The site on this target, Mini-ribonuclease 3, poses a mixed chemical problem: a small hydrophobic patch lies between basic side chains on one flank and acidic ones on the other. A binder has to cover the patch while offering partners to polar groups that would otherwise face water.

Target sequence: MEEKINLSDYIRRTFNLPDTDIKSYSGLTLAYIGDAIYDLIVRTYIVEQGNAPVNKLHKKVVKLVQASTQAKLFHQIEDRLTVKEQAVYKRGRNAKSFTSAKNADIVEYRTATGLEALIGYLYLSGQTDRMLELLSPILSGHEDIDKRP

Starting design, a 68-residue minibinder: QEEEDEEEEKEALTDKAFDIFDKINKAVKSGDDDDFAEITPEELALARRFLGSSKYFRKLLAKFLARQ

Modelled complex:
């Protein structure tokens, strides 16, 4: 592998896509791509922990990608966000959506969408290290052995 | 048409409720009397109306009210 290569940059160059001002993307667009990237990172992490039957891998992934887990992660990291990152989160959280989950907690759902928008922004702007840094509590913290006093 | 207008108004009020949620969260985290004083009873009522079923909001509100 050469130096650090962003998948988004590689896609853009390979298909001659324009350099788009990321600030022009809506919060829903950022959440749209961020949902896929978050899922990809989680699946990669789970698969690379070791070979296992796909149904076991799927069960682990579902627990980490569900809105309740995303909301919990955000609350753990929210104080570490820069002003810019917080603004992007709020754009996703406040974005209008017709597909709200009727059985879901509205704060939970909106928080998850805001986190996905932040992840989408970091992905499209090539901030891979920052993205993984923010996701580390759900990935490495998931393996904590004992949290009881 | 009338249904669309009601949905837009509901969404705008929900956005305001989340702004109030942010103010409450800031006040609880800072502990500053000035931050607590910035939140009016009318704002609390709005947030309760749109976020009141949320366990996250109820937990936050309980912390806020314990400090008043």
């Amino acid at each position: 592998m050469e130096e650090k290569i962003n998948l988004s940059d590689y896609i853009r160059r390979t298909f001659n896509l324009p350099d788009t001002d990321i600030k022009s993307y809506s919060g829903l667009t950022l959440a749209y791509i961020g949902d896929a990237i978050y899922d990809l990172i989680v699946r990669t992490y789970i698969v690379e922990q070791g070979n296992a039957p796909v149904n076991k891998l799927h069960k682990k992934v579902v627990k980490l990608v569900q809105a309740s887990t995303q909301a919990k992660l955000f609350h753990q990291i929210e104080d570490r966000l820069t002003v810019k990152e917080q603004a992007v989160y709020k754009r996703g959280r406040n974005a209008k959506s017709f597909t709200s989950a009727k059985n879901a907690d509205i704060v939970e759902y909106r928080t998850a969408t805001g986190l996905e928008a932040l992840i989408g922004y970091l992905y499209l702007s090539g901030q891979t290290d920052r993205m993984l840094e923010l996701l580390s509590p759900i990935l490495s913290g998931h393996e904590d052995i004992d949290k009881r006093p | 048409q009338e249904e669309e207008d009601e949905e837009e108004e509901k969404e705008a009020l929900t956005d305001k409720a989340f702004d109030i949620f942010d103010k409450i969260n800031k006040a609880v985290k800072s502990g500053d009397d000035d931050d607590f004083a910035e939140i009016t009873p009318e704002e609390l009522a709005l947030a309760r109306r749109f976020l009141g079923s949320s366990k996250y909001f109820r937990k936050l509100l309980a912390k806020f009210l314990a400090r008043q």

The patch is formed by the target's I106 and V107, with K90, R93, K96 and R110 on the basic flank and E78, D79, D105 and E108 on the acidic one. The binder meets them with helix 1 and the region where a loop enters helix 4. All structures and binding effects described here, however reasonable they look, are computed and have not been measured. Each variant makes swaps in the best design so far and is compared with it.

## Variant 1: E8Y, D22K, K29R, Y56A

Binder E8 has no steady contact, D22 forms salt bridges with target K90 and R93, and K29 with target E78 and D79. Binder Y56 packs against target H75, D105, V107 and E108. Predicted affinity is much lower, and the swaps are dropped.

K22 switches to target E78, R29 only grazes target H75, and A56 is left with a backbone hydrogen bond to target D105. Lost packing and charge pairs probably both matter, but their shares cannot be separated.

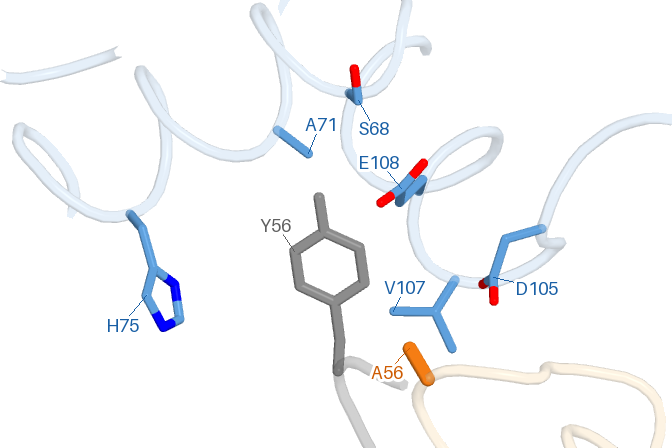
Y56A near target H75, D105, V107 and E108, with the old side chain gray, the new one orange and target residues blue. Here and below, any dashes link polar atoms that lie close in one sampled model; the description keeps to bonds found in a majority of the models.

## Variant 2: K29V

Binder K29, in helix 1, pairs with the target's E78 and D79. Valine here is expected to reduce affinity, so lysine stays. V29 makes no steady contact, suggesting that this acidic edge is better served by a long, positively charged side chain.

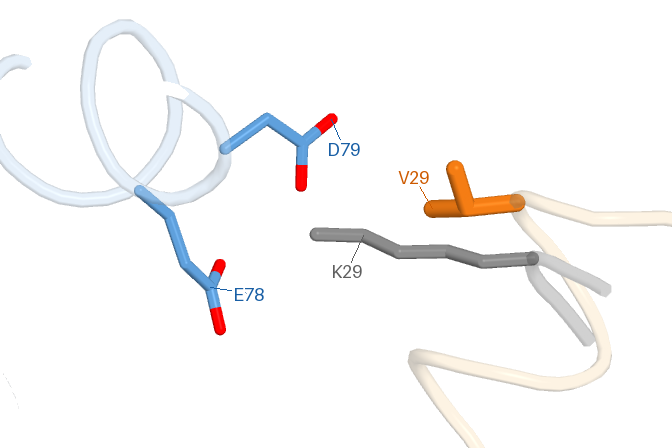
K29V beside target E78 and D79.

## Variant 3: E11F

Early in helix 1, binder E11 packs against target K96 and forms a salt bridge with target R110. Predicted affinity is about the same, and the swap is not kept. F11 still lies against K96 but gives up the bridge, while binder E8 gains one with K96. These changes may roughly cancel.

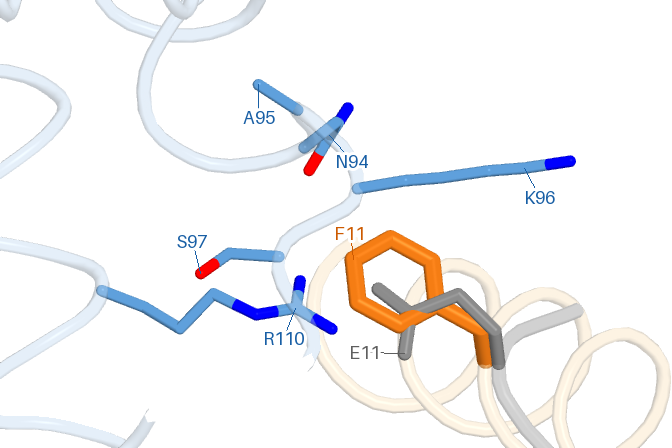
E11F with target N94, K96 and R110.

## Variant 4: F21Y

Binder F21 rests on target V107 from the middle of helix 1. Adding a hydroxyl is expected to enhance affinity, and this becomes the best design so far.

Y21 keeps the V107 contact, and binder Y56 now also reaches target A71. The hydroxyl may suit the polar rim of the patch, though no new hydrogen bond appears to explain the gain.

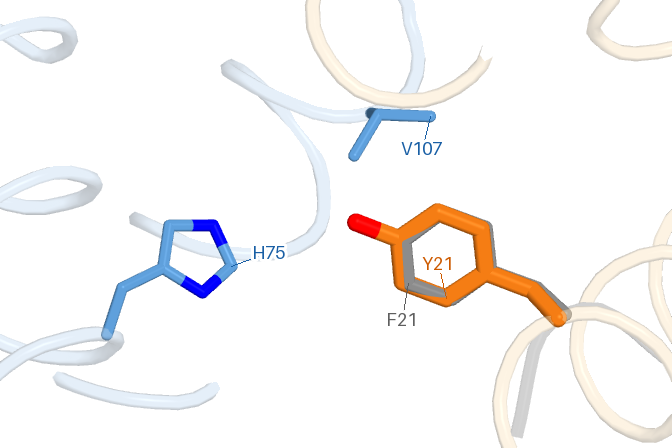
F21Y next to target H75 and V107.

## Variant 5: L51E

In helix 3, binder L51 only brushes the target's I106 and V107. With glutamate, predicted affinity is far lower, so leucine remains.

E51 finds no steady partner and the binder shifts: F18 leaves target I106, Y21 leaves target V107, and S54 loses its hydrogen bond to target D105. A charge is probably costly beside the hydrophobic patch, and the leucine may also brace the binder's own fold.

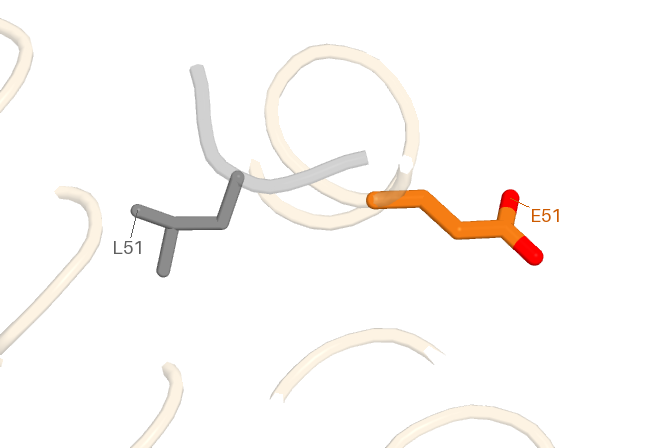
L51E, with the old binder laid onto the new pose and no target residue close enough to draw.

## Variant 6: F18Q, D19E, N25Y, Y56M

Binder F18 packs on target R93, I106, V107 and R110, while D19 grazes target R93. Binder N25 hydrogen-bonds to target E78, and Y56 spans the surface from target A71 to E108. Together the swaps are expected to reduce affinity sharply, and none is retained.

The pose is too uncertain for new contacts to be read. Removing both aromatic rings at once is a plausible cause, though untested on its own.

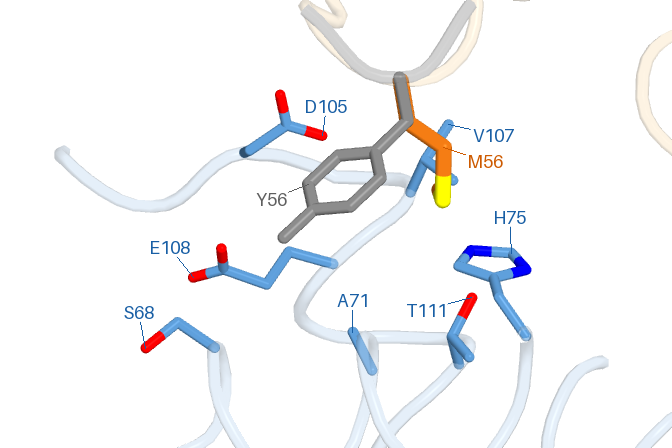
Y56M, with the variant laid onto the earlier design's pose near target H75, V107 and E108.

## Variant 7: S54Y

Binder S54, in the loop before helix 4, hydrogen-bonds to target D105 and touches target V107. Predicted affinity is much lower with tyrosine, which is discarded.

Y54 hydrogen-bonds to target H75 and T111, but the pose moves. Binder K55 loses its backbone bond to D105, and binder Y56 comes away from D105 and V107. The ring seems to gain its contacts at the expense of the loop's fit around D105.

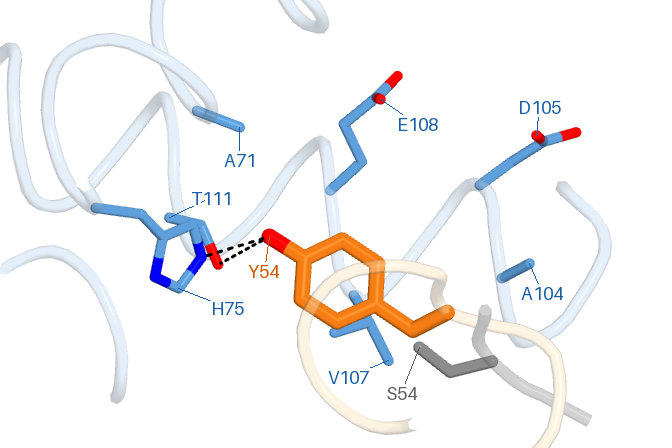
S54Y among target H75, D105, V107, E108 and T111.

## Variant 8: D22L

From helix 1, binder D22 makes salt bridges with target K90 and R93. The swap is expected to reduce affinity and is set aside.

L22 only skims its surroundings, including target F74, K90 and R93. Binder D19 takes over the bridges, but binder K29 loses its own with target E78. Loose hydrophobic contact appears to be a poor substitute for an acid facing these basic residues.

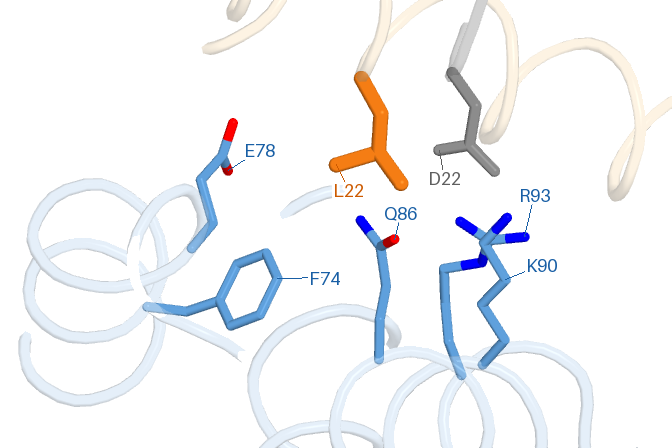
D22L near target F74, E78, K90 and R93.

## Variant 9: F50V

Binder F50, in helix 3, makes only glancing contact with target I106. Predicted affinity is essentially unchanged, and phenylalanine stays. V50 has no steady contact, and binder D15 loses its salt bridge with target R110. Neither that bridge nor the ring appears essential.

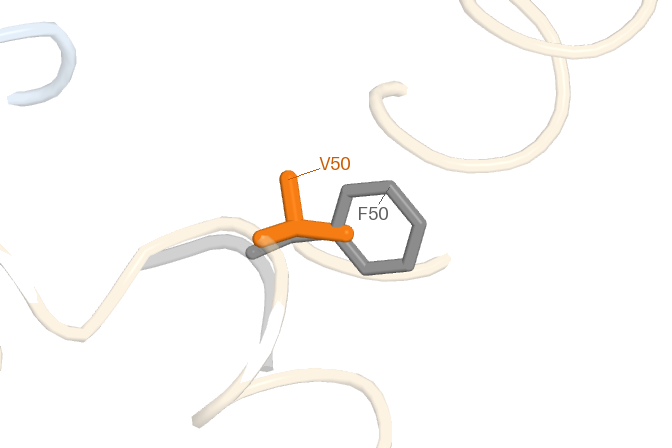
F50V, with no target residue near enough to draw.

## Variant 10: D15N

That same binder D15, in helix 1, pairs with target R110 in the best design so far. With the neutral amide, predicted affinity is higher, and the swap is carried forward.

N15 still hydrogen-bonds to R110, and now also packs on target N94 and bonds to its backbone. Binder D19 gains a salt bridge with target R93. Asparagine can both donate and accept hydrogen bonds, which probably suits a spot offering backbone as well as an arginine.

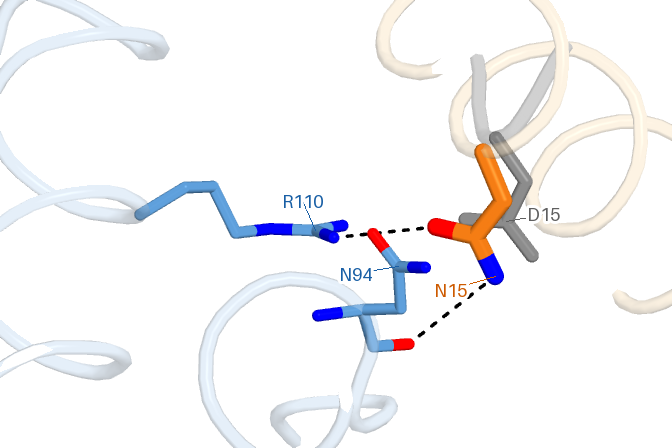
D15N with target N94 and R110.

## Variant 11: E11Y, D19S, K55H, Y56E

Binder E11 contacts target K96 and R110, and D19 pairs with target R93. In helix 4, K55 bonds through its backbone to target D105, and Y56 packs broadly while hydrogen-bonding to target E108. The combination is expected to reduce affinity and is not adopted.

Y11 gains bonds to the backbone of target N94 and K96, and H55 preserves the D105 bond. However, S19 loses its partner, and E56 covers less surface while placing a negative charge near E108. That repulsion is a likely contributor, though it is not isolated.

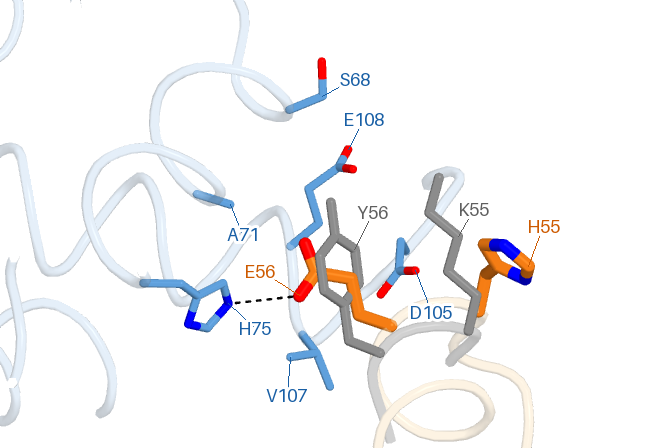
Y56E and K55H near target H75, D105, V107 and E108.

## Variant 12: F18I

Binder F18 reaches from helix 1 to target I106 and V107, and also lies against target R93 and R110. Predicted affinity is lower with isoleucine, so it is not kept.

I18 touches only the arginines, and binder Y56 loses contact with target H75. Isoleucine branches close to the backbone, which may make it an awkward fit at this helical position.

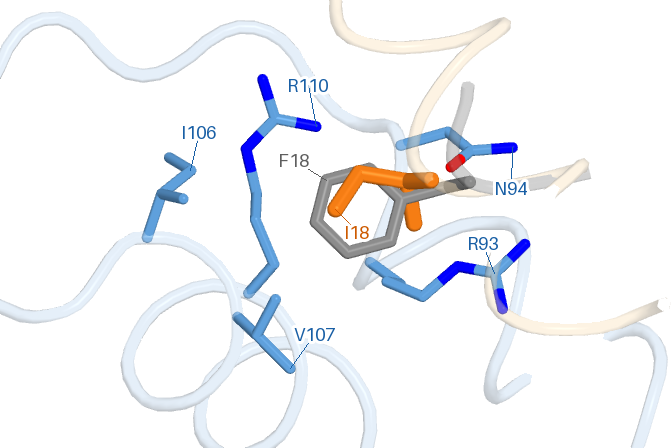
F18I amid target R93, I106, V107 and R110.

## Variant 13: F18L

The same binder F18, lying across the target's patch and arginines, now becomes leucine. This is expected to leave affinity about where it was, and the best design so far is unchanged.

Like isoleucine, L18 packs only on target R93 and R110, so losing I106 and V107 cannot alone explain the previous result. Leucine's shape and greater preference for helices may account for the difference, as might a new salt bridge between binder E7 and target K96.

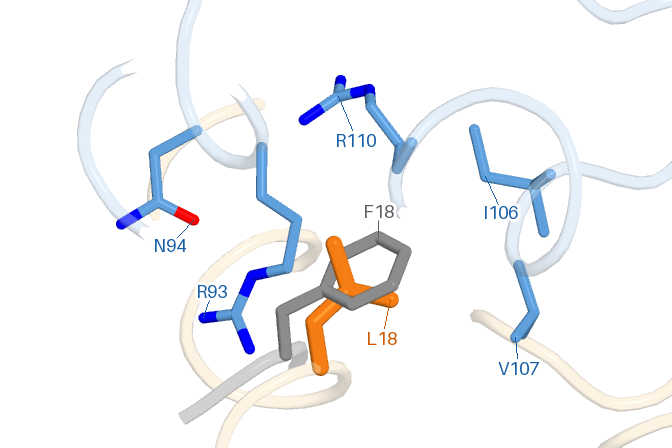
F18L amid target R93, I106, V107 and R110.

## Variant 14: E11H, L13R, F18L, F50Y

Binder E11 contacts target K96 and R110, and L13 has no steady target contact. Binder F18 covers the patch and arginines, while F50 grazes target I106. Predicted affinity is higher, and all four swaps enter the best design so far.

H11 packs on K96 and hydrogen-bonds to R110 and the backbone of target N94. L18 lies against the arginines, R13 makes no steady contact, and Y50 still only grazes I106. The histidine's bonds are an appealing explanation, particularly as F18L alone is neutral, but the gain can be assigned only to the set.

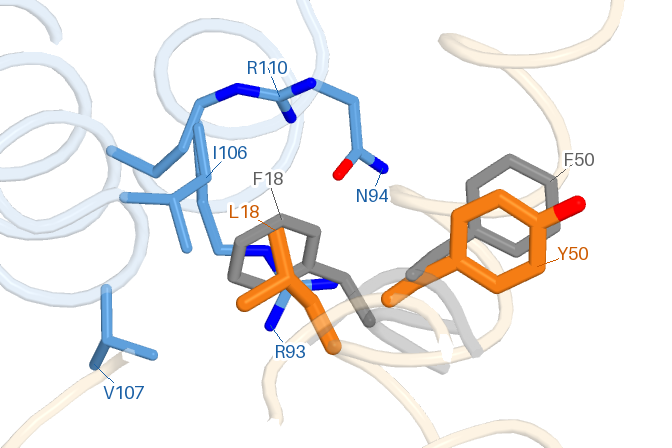
F18L and F50Y with target R93, I106, V107 and R110.

## Variant 15: I39V, P41D, E43D, Y56A

Binder I39, in a loop, and P41 and E43, in helix 3, have no steady target contacts. Binder Y56 packs on target A71, H75, D105, V107 and E108. These swaps are expected to reduce affinity and are left behind.

A56 touches V107 and makes a backbone bond to D105, but no longer reaches the others. The missing ring is the most visible cause, although the distant swaps could also disturb the binder's fold.

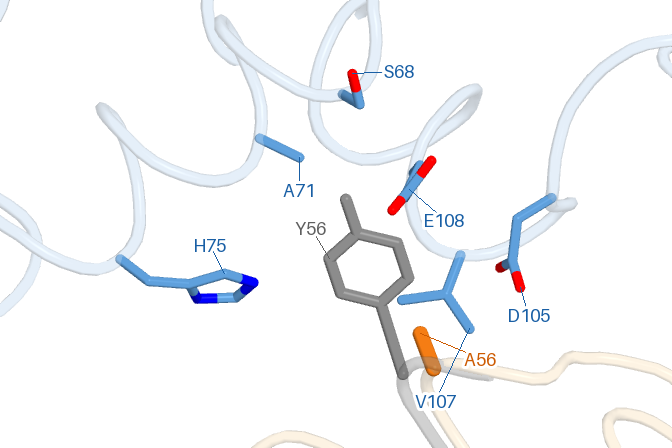
Y56A near target A71, H75, D105, V107 and E108.

## Variant 16: K55S

Binder K55 holds target D105 through a backbone hydrogen bond. Serine makes little difference to predicted affinity, so lysine is retained. S55 keeps that bond and adds another through its side chain. The backbone probably does the useful work here, and an extra bond that competes with water may add little.

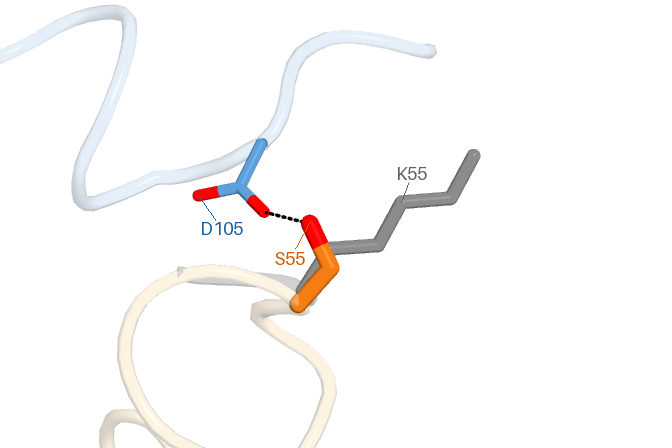
K55S beside target D105.

## Variant 17: S54A

Binder S54 sits against target V107 and hydrogen-bonds to target D105. Removing just its hydroxyl is expected to reduce affinity greatly, and serine stays.

A54 still touches V107, but the D105 bond is gone. Binder Y56 also loses its packing on D105 and its bond to target E108. Taken with S54Y, this suggests that a small hydrogen-bonding side chain anchors the loop and positions Y56.

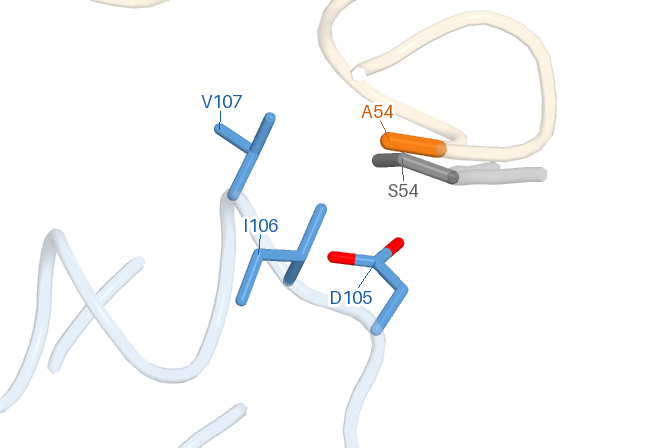
S54A with target D105, I106 and V107.

## Variant 18: H11K, L18F, I24M, K26A

Binder H11 bonds to target N94 and R110, and L18 packs on target R93 and R110. Binder I24 and K26, also in helix 1, have no steady target contacts. Predicted affinity is lower, and the set is dropped.

F18 regains target I106 and V107, but K11 trades the histidine's contacts for target A95. Binder D19, N25 and L51 also lose contacts. Lysine may be unwelcome in this basic region, though the other swaps could share the cost.

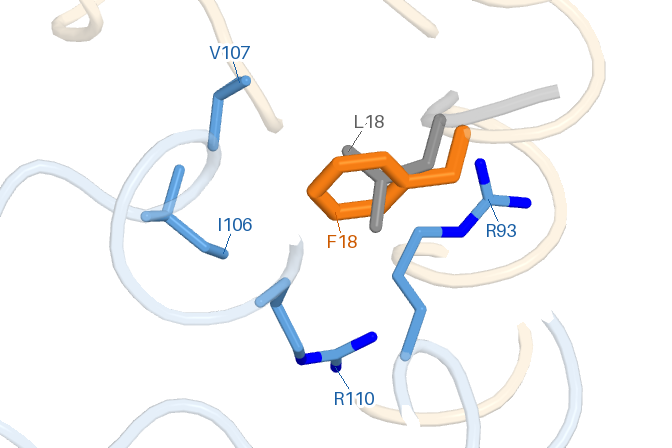
L18F among target R93, I106, V107 and R110.

## Variant 19: E8K, H11W, D22K, N25V

Along helix 1, binder E8 pairs with target K96, H11 bonds to target N94 and R110, D22 pairs with target R93, and N25 bonds to target E78. The swaps are expected to reduce affinity and are not carried forward.

W11 keeps the N94 backbone bond and packs on target A95, K96 and R110, but K8, K22 and V25 barely reach the target. Turning acids into lysines opposite a basic surface probably contributes, as may the lost E78 bond.

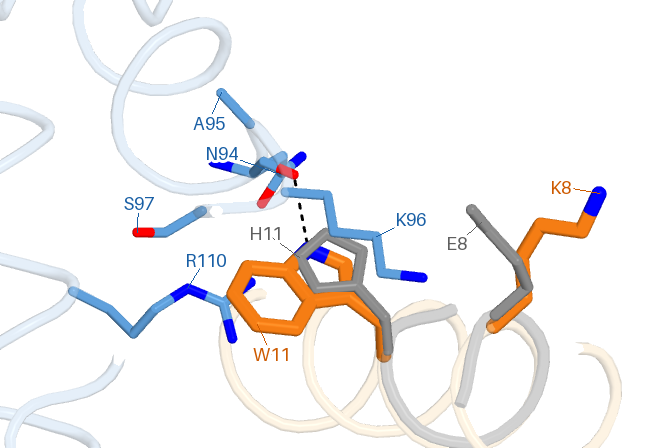
H11W and E8K near target N94, A95, K96 and R110.

## The resulting design

The overall best is variant 14, which carries E11H, L13R, D15N, F18L, F21Y and F50Y. Its predicted affinity is much higher than that of the starting design, and its interface is modelled with confidence.

Final sequence: QEEEDEEEEKHARTNKALDIYDKINKAVKSGDDDDFAEITPEELALARRYLGSSKYFRKLLAKFLARQ

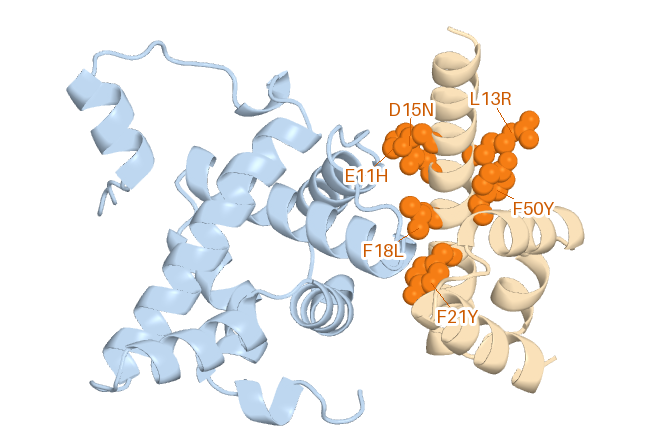
The final complex, with the target pale blue, the binder pale orange and side chains that differ from the start as orange spheres.

## What this target wants

Around target V107, the predictions favor tyrosine at binder position 21, leucine at 51, and leucine or phenylalanine at 18. Beside target D105 they strongly favor serine at 54, supported by the backbone of 55, whose side chain can vary. Tyrosine at 56 also appears valuable, although it is only ever replaced alongside other swaps.

On the basic flank, they favor asparagine at binder position 15 and, less certainly, histidine at 11, both bonding to target R110 and the N94 backbone. An acid at 22 suits target R93, and acids at 8 and 19 supply further modelled salt bridges. On the acidic flank, lysine at 29 is favored opposite target E78 and D79, with N25 also bonding to E78.

The changes to avoid, by these predictions, are glutamate at binder position 51, a bulky ring or a missing hydroxyl at 54, isoleucine at 18, and hydrophobic replacements for the charges at 22 and 29. Placing like charges opposite either flank also looks unfavorable, though that evidence comes only from combined swaps.